Designing a minibinder for an Imm1 family immunity protein

The target is an Imm1 family immunity protein from Actinokineospora.

Target sequence: MTDEVPVLDRGWIAVDDLPRGVDLLAEVKRLNDAGVEVMWVWNLARHWAGDDDPEGEERQESLTFGVFNDRGVLTWRAGFRLWAPSSGLNAAWEDGRLAGMHDVAVPPRGVVPIEVVYSALAEFLSSGQRPNSIEWELGERMPGIPSDEE

Starting binder sequence: MSLFERIYVSMVKDVVKEALKKNLTEKQIKKALKKKLIEYGIYEVTKEDIDIIVKKIMKIVEKLKR

Every structure and effect on binding here is a computed estimate, and none has been measured.

Is the predicted binding better, worse or tied when the binder changes from Y to H at position 40?

Result: Far worse. In the binder's second helix, Y40 rests against target H102 and shares a backbone hydrogen bond with target A105. Histidine keeps that bond and adds one to the backbone of target D103, but the H102 packing goes and the binder shifts. The larger ring may help seat the helix. The starting binder remains the template, meaning the best design so far, on which each mutation is made.

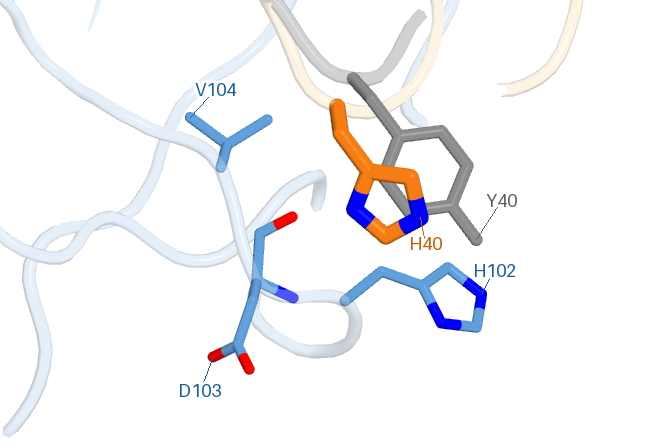
Y to H at position 40 near target H102 and D103, with the old side chain gray, the new one orange and target residues blue. Throughout, dashed lines are the polar contacts of just the one model drawn; some don't hold up in repeat predictions, and the text doesn't count them.

Do E to D at position 39 and Y to Q at position 40 improve predicted binding?

Result: No, the design is predicted to bind worse. Binder E39 touches target W12 and M101 and hydrogen bonds to target H102, whereas the shorter aspartate reaches only W12. Binder Q40 keeps its backbone bond but also leaves H102. Either mutation could be responsible.

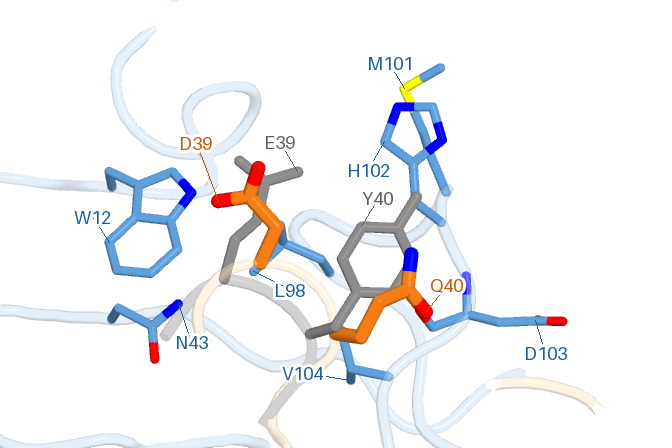
E to D at position 39 and Y to Q at position 40, near target W12, M101 and H102.

Is E to N at position 44 harmful or helpful to the modelled complex?

Result: Neither; it is roughly neutral, and the template stays. In the binder's loop, E44 forms a salt bridge with target R81 and a backbone hydrogen bond with target F80. Asparagine gives up both, but lies against target R81 and L82 and bonds to the target backbone at L82 and G139. The gains and losses seem to balance.

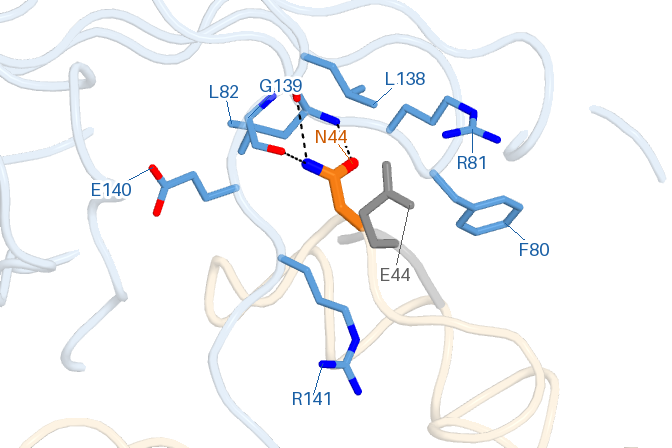
E to N at position 44, near target F80, R81, L82 and G139.

Better, worse or a tie: what is predicted for I to M at position 7 with I to M at position 38?

Result: Worse. In the binder's first helix, position 7 trades target D103 for A105 while keeping V104. In the second, position 38 leaves target W12 and reaches W48 and Q60. Its neighbour, binder E39, loses target M101 and H102. The longer, more flexible methionines may disturb the nearby fit, though their effects cannot be separated.

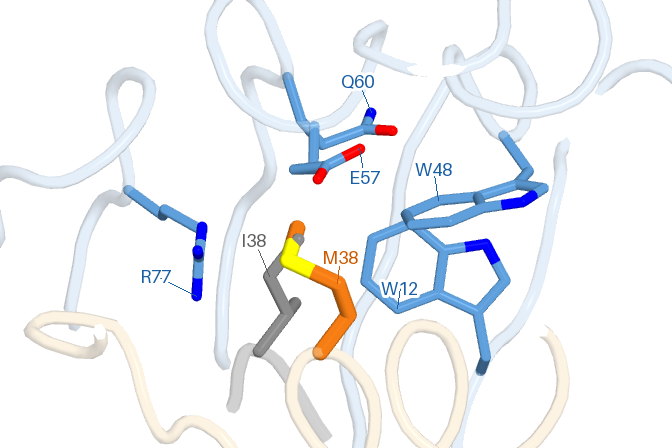
I to M at position 38, near target W12, W48, E57, Q60 and R77.

Does modelled binding improve with I to K at position 38 and K to L at position 56?

Result: No, it is predicted to be far worse. Binder K38 still meets target W12 and R77 and forms a salt bridge with target E57, but binder K31 loses its own bridge to E57, so the new charge pair may only replace an old one. In the binder's third helix, leucine cannot supply K56's hydrogen bond to the backbone of target S147 and finds no lasting partner.

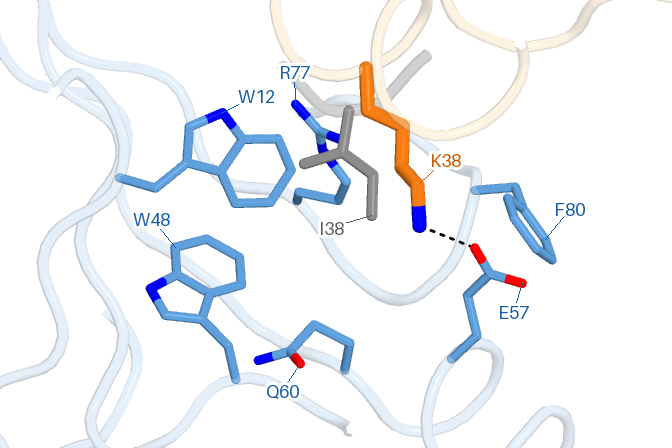
I to K at position 38, near target W12, E57 and R77.

Is I to T at position 42 expected to harm or help the complex?

Result: It is harmful in the prediction. Binder I42, in the loop, lies against target M142. The smaller, polar threonine instead hydrogen bonds to the backbone of target A105, and binder R6 loses its salt bridge with target D95. Hydrophobic packing appears to be worth more here than the new bond.

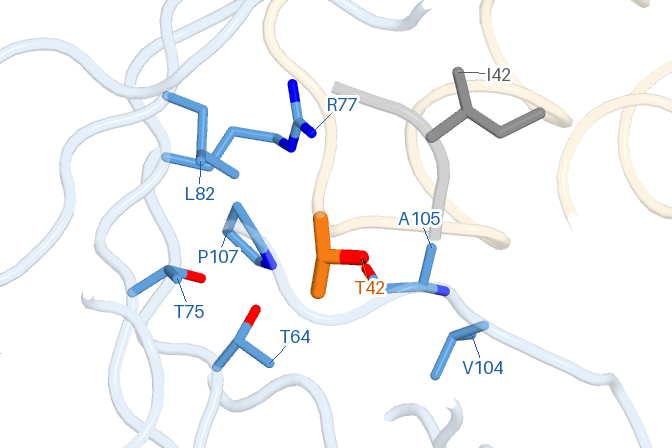
I to T at position 42, near target V104 and A105, with the old binder laid onto the new pose.

Would you label the prediction for L to N at position 37 with V to A at position 45 better, worse or a tie?

Result: Worse. Binder L37 and V45 both press against target F80, from the second helix and the loop respectively. Neither polar asparagine nor small alanine stays in contact with the target. The F80 ring probably needs hydrophobic cover, although this pair does not show which position matters more.

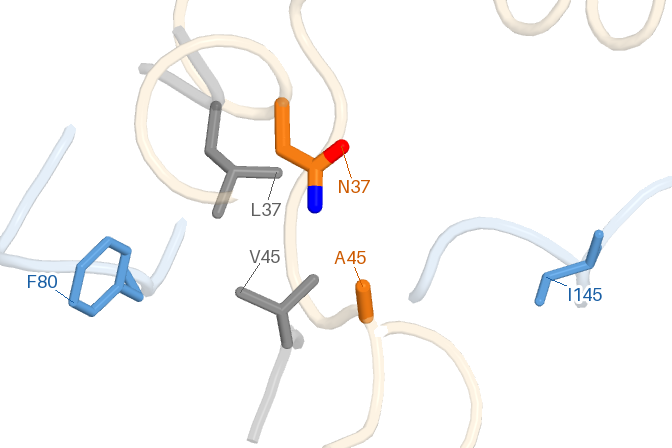
L to N at position 37 and V to A at position 45, near target F80 and I145.

Do F to Y at position 4 and K to P at position 34 raise predicted affinity?

Result: No, predicted binding stays about the same, and neither mutation is kept. Binder Y4 leaves target W93, keeps M142 and P143, adds P146, and hydrogen bonds to the target backbone at P143 and G144. Binder P34 retains target F80 but lacks lysine's salt bridge with target E58 and its contacts with P54 and E57. A gain at one site may offset a loss at the other.

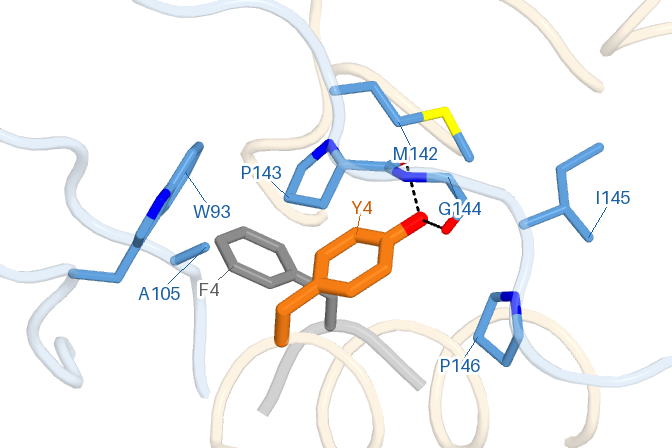
F to Y at position 4, near target W93, M142, P143, G144 and P146.

Is F to Y at position 4 with Y to L at position 40 harmful or helpful to predicted binding?

Result: Very harmful. This time binder Y4 touches target M142 and P143 without the added hydrogen bonds. Binder L40 keeps the backbone bond to target A105 but loses target H102, as histidine and glutamine do. That recurring loss suggests the packing of Y40 matters, though Y4 may share the blame.

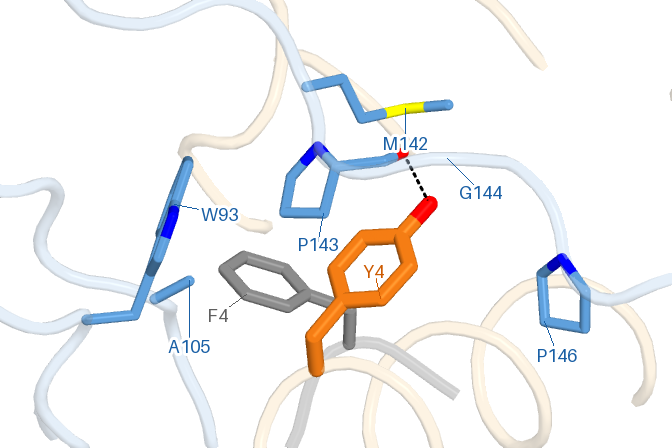
F to Y at position 4, near target W93, M142 and P143.

Does E to L at position 5 with I to M at position 50 compute as better, worse or tied?

Result: Probably worse. Binder L5 settles against target P146, which glutamate only grazes. In the binder's third helix, however, I50 contacts target F80 and methionine does not, while binder K31 loses its salt bridge with target E57. These losses may outweigh the new contact.

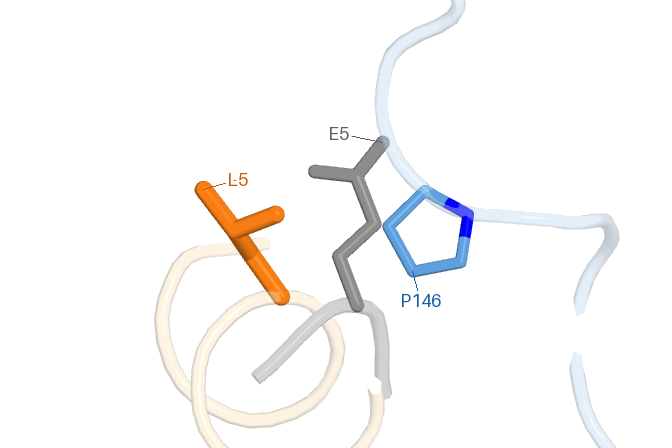
E to L at position 5, near target P146.

Should I to K at position 7 and E to Y at position 44 be expected to strengthen binding?

Result: No, the prediction is far worse. The binder cannot be placed reliably on the target, so there are no new contacts to explain the result. The mutations put a charge where binder I7 meets target D103 and V104, and remove the charge that pairs with target R81. The template is still the starting binder.

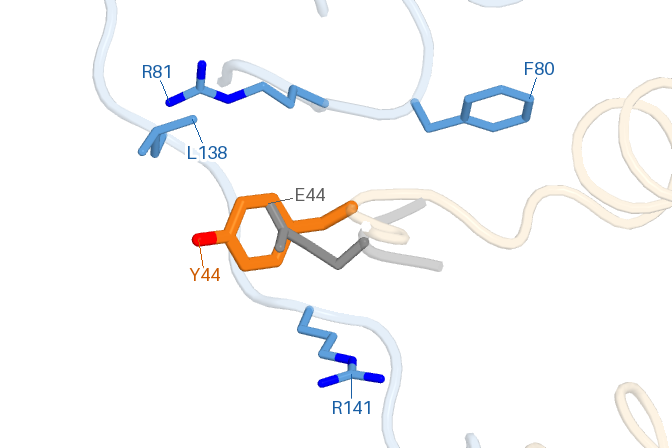
E to Y at position 44, with target F80, R81, L138 and R141.

Are E to M at position 39 and E to Q at position 44 harmful or helpful to the computed complex?

Result: Helpful, and this design becomes the template. Binder M39 keeps target W12, a suitable partner for a nonpolar side chain, and bonds to target H102 through its own backbone. Binder Q44 gives up the salt bridge but packs along target R81, L82 and R141. It hydrogen bonds to the target backbone at L82 and G139, as asparagine does, while preserving the backbone bond to target F80 and adding a bond to R141. Glutamine's extra length may allow this combination, but neither mutation is tested alone.

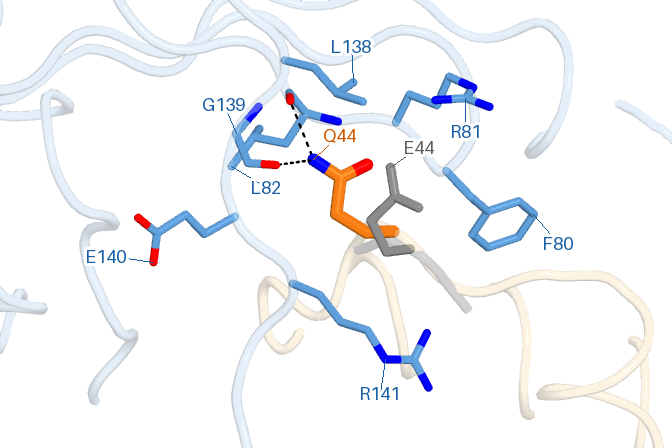
E to Q at position 44, near target F80, R81, L82, G139 and R141.

Which tag fits the prediction for F to A at position 4 with K to L at position 34: better, worse or tie?

Result: Worse, by a wide margin. Binder A4 still touches target M142 and P143 but no longer reaches W93 or A105. Binder L34 keeps target F80 while losing E57 and the salt bridge with E58, and binder M39 comes away from target W12. Proline at position 34 loses the same bridge in a design that ties, so that loss alone is an unlikely explanation.

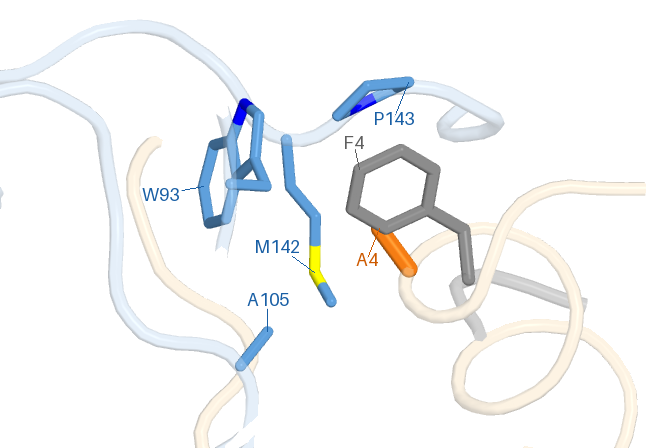
F to A at position 4, near target W93, A105, M142 and P143.

Does predicted binding go up with F to W at position 4 and K to R at position 31?

Result: No, it is predicted to fall sharply. Despite its size, binder W4 loses target W93 and A105, keeping M142 and P143. Binder R31 leans on target D51 without lysine's hydrogen bonds to the target backbone at D51 and D53. The bulky indole may fit poorly, but the pair does not isolate it.

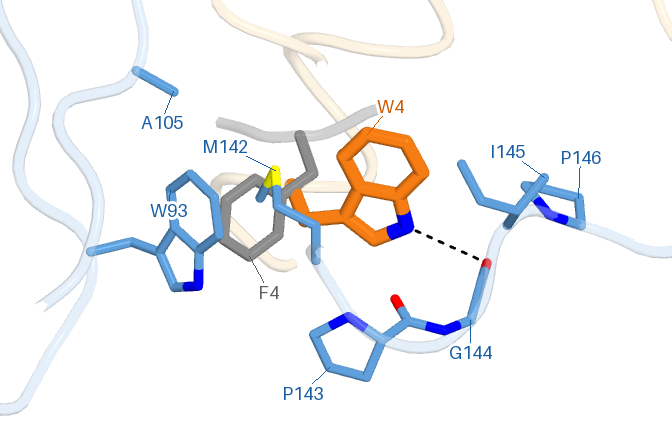
F to W at position 4, near target W93, A105, M142 and P143.

Do K to R at position 31 and I to P at position 38 harm or help the modelled complex?

Result: They help, and both join the template. Binder R31 exchanges lysine's backbone bonds for packing against target P54. Binder P38 keeps target R77 but drops W12 and F80, while binder K35 gains a salt bridge with target E57. Proline usually strains a helix, and these contacts do not clearly explain the gain. Since R31 is tolerated here, suspicion in the previous design falls more on W4.

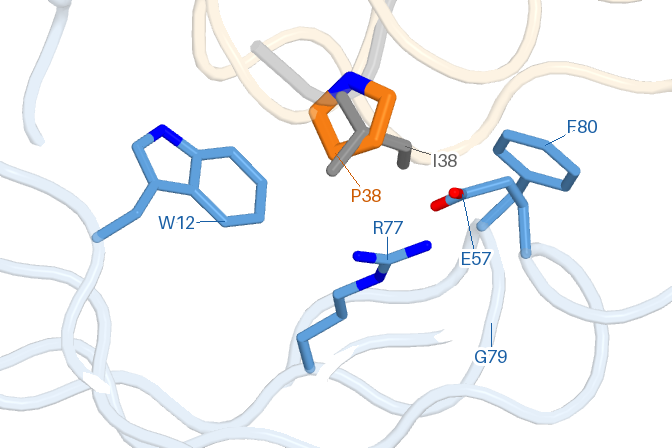
I to P at position 38, near target W12, E57, R77 and F80.

Is the design with F to E at position 4 predicted to be better, worse or tied?

Result: Better, and the mutation is kept. Binder E4 lies against target W93, M142 and P143, as phenylalanine does, but leaves A105. Binder L3 moves from target A105 to W93 and E94, and binder K34 gains contact with target E57. No salt bridge appears for E4, so its slimmer side chain may simply preserve the packing while letting the first helix settle differently.

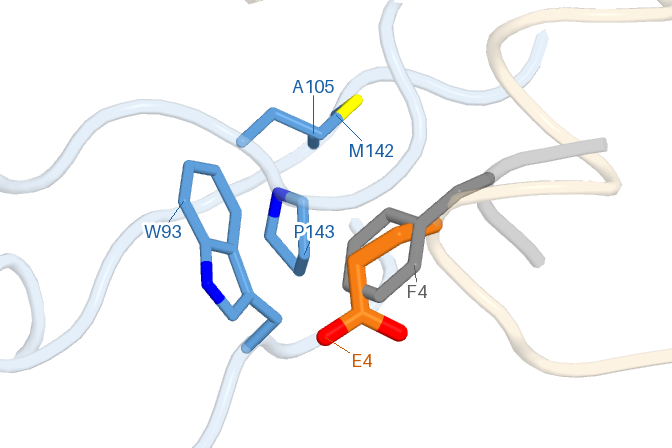
F to E at position 4, near target W93, A105, M142 and P143.

This last design is the best overall, with a confidently modelled interface and far better predicted binding than the starting binder. It carries F to E at position 4, K to R at position 31, I to P at position 38, E to M at position 39 and E to Q at position 44.

Final binder sequence: MSLEERIYVSMVKDVVKEALKKNLTEKQIKRALKKKLPMYGIYQVTKEDIDIIVKKIMKIVEKLKR

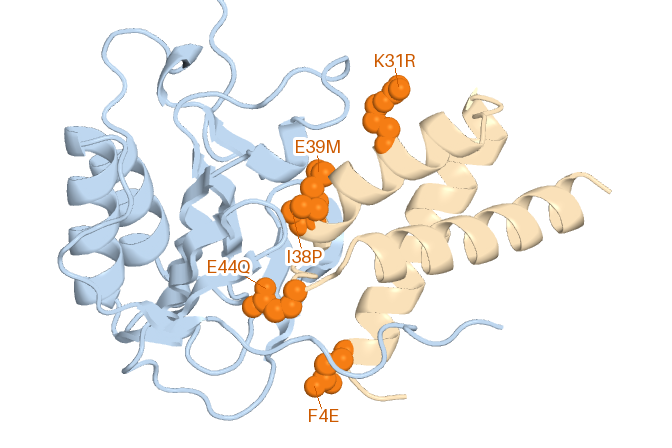
The whole final complex, with the target pale blue, the binder pale orange and side chains that differ from the start as orange spheres.

The predictions favor a binder that covers the target's exposed hydrophobic residues. Binder V45 and I50, joined in the final complex by K34, P38 and Y43, surround target F80, while a nonpolar I42 covers target M142 and I145. Position 40 favors tyrosine against target H102. Glutamine at position 44, bonded to the target backbone, does well together with methionine at position 39, which ends up among target W12, L98 and M101. R31 and P38 are likewise supported only as a pair. Position 4 does better with glutamate than with phenylalanine beside target W93, M142 and P143, and binder K34 and K35 supply positive charges for target E58 and D51.

The predictions argue against replacing Y40, making position 42 polar or thinning the packing around target F80. Designs with alanine or tryptophan at position 4, or methionine or lysine at position 7 or 38, also fare poorly, though always alongside another mutation. On this target, a new hydrogen bond or salt bridge is no assurance of better predicted binding when existing packing is lost.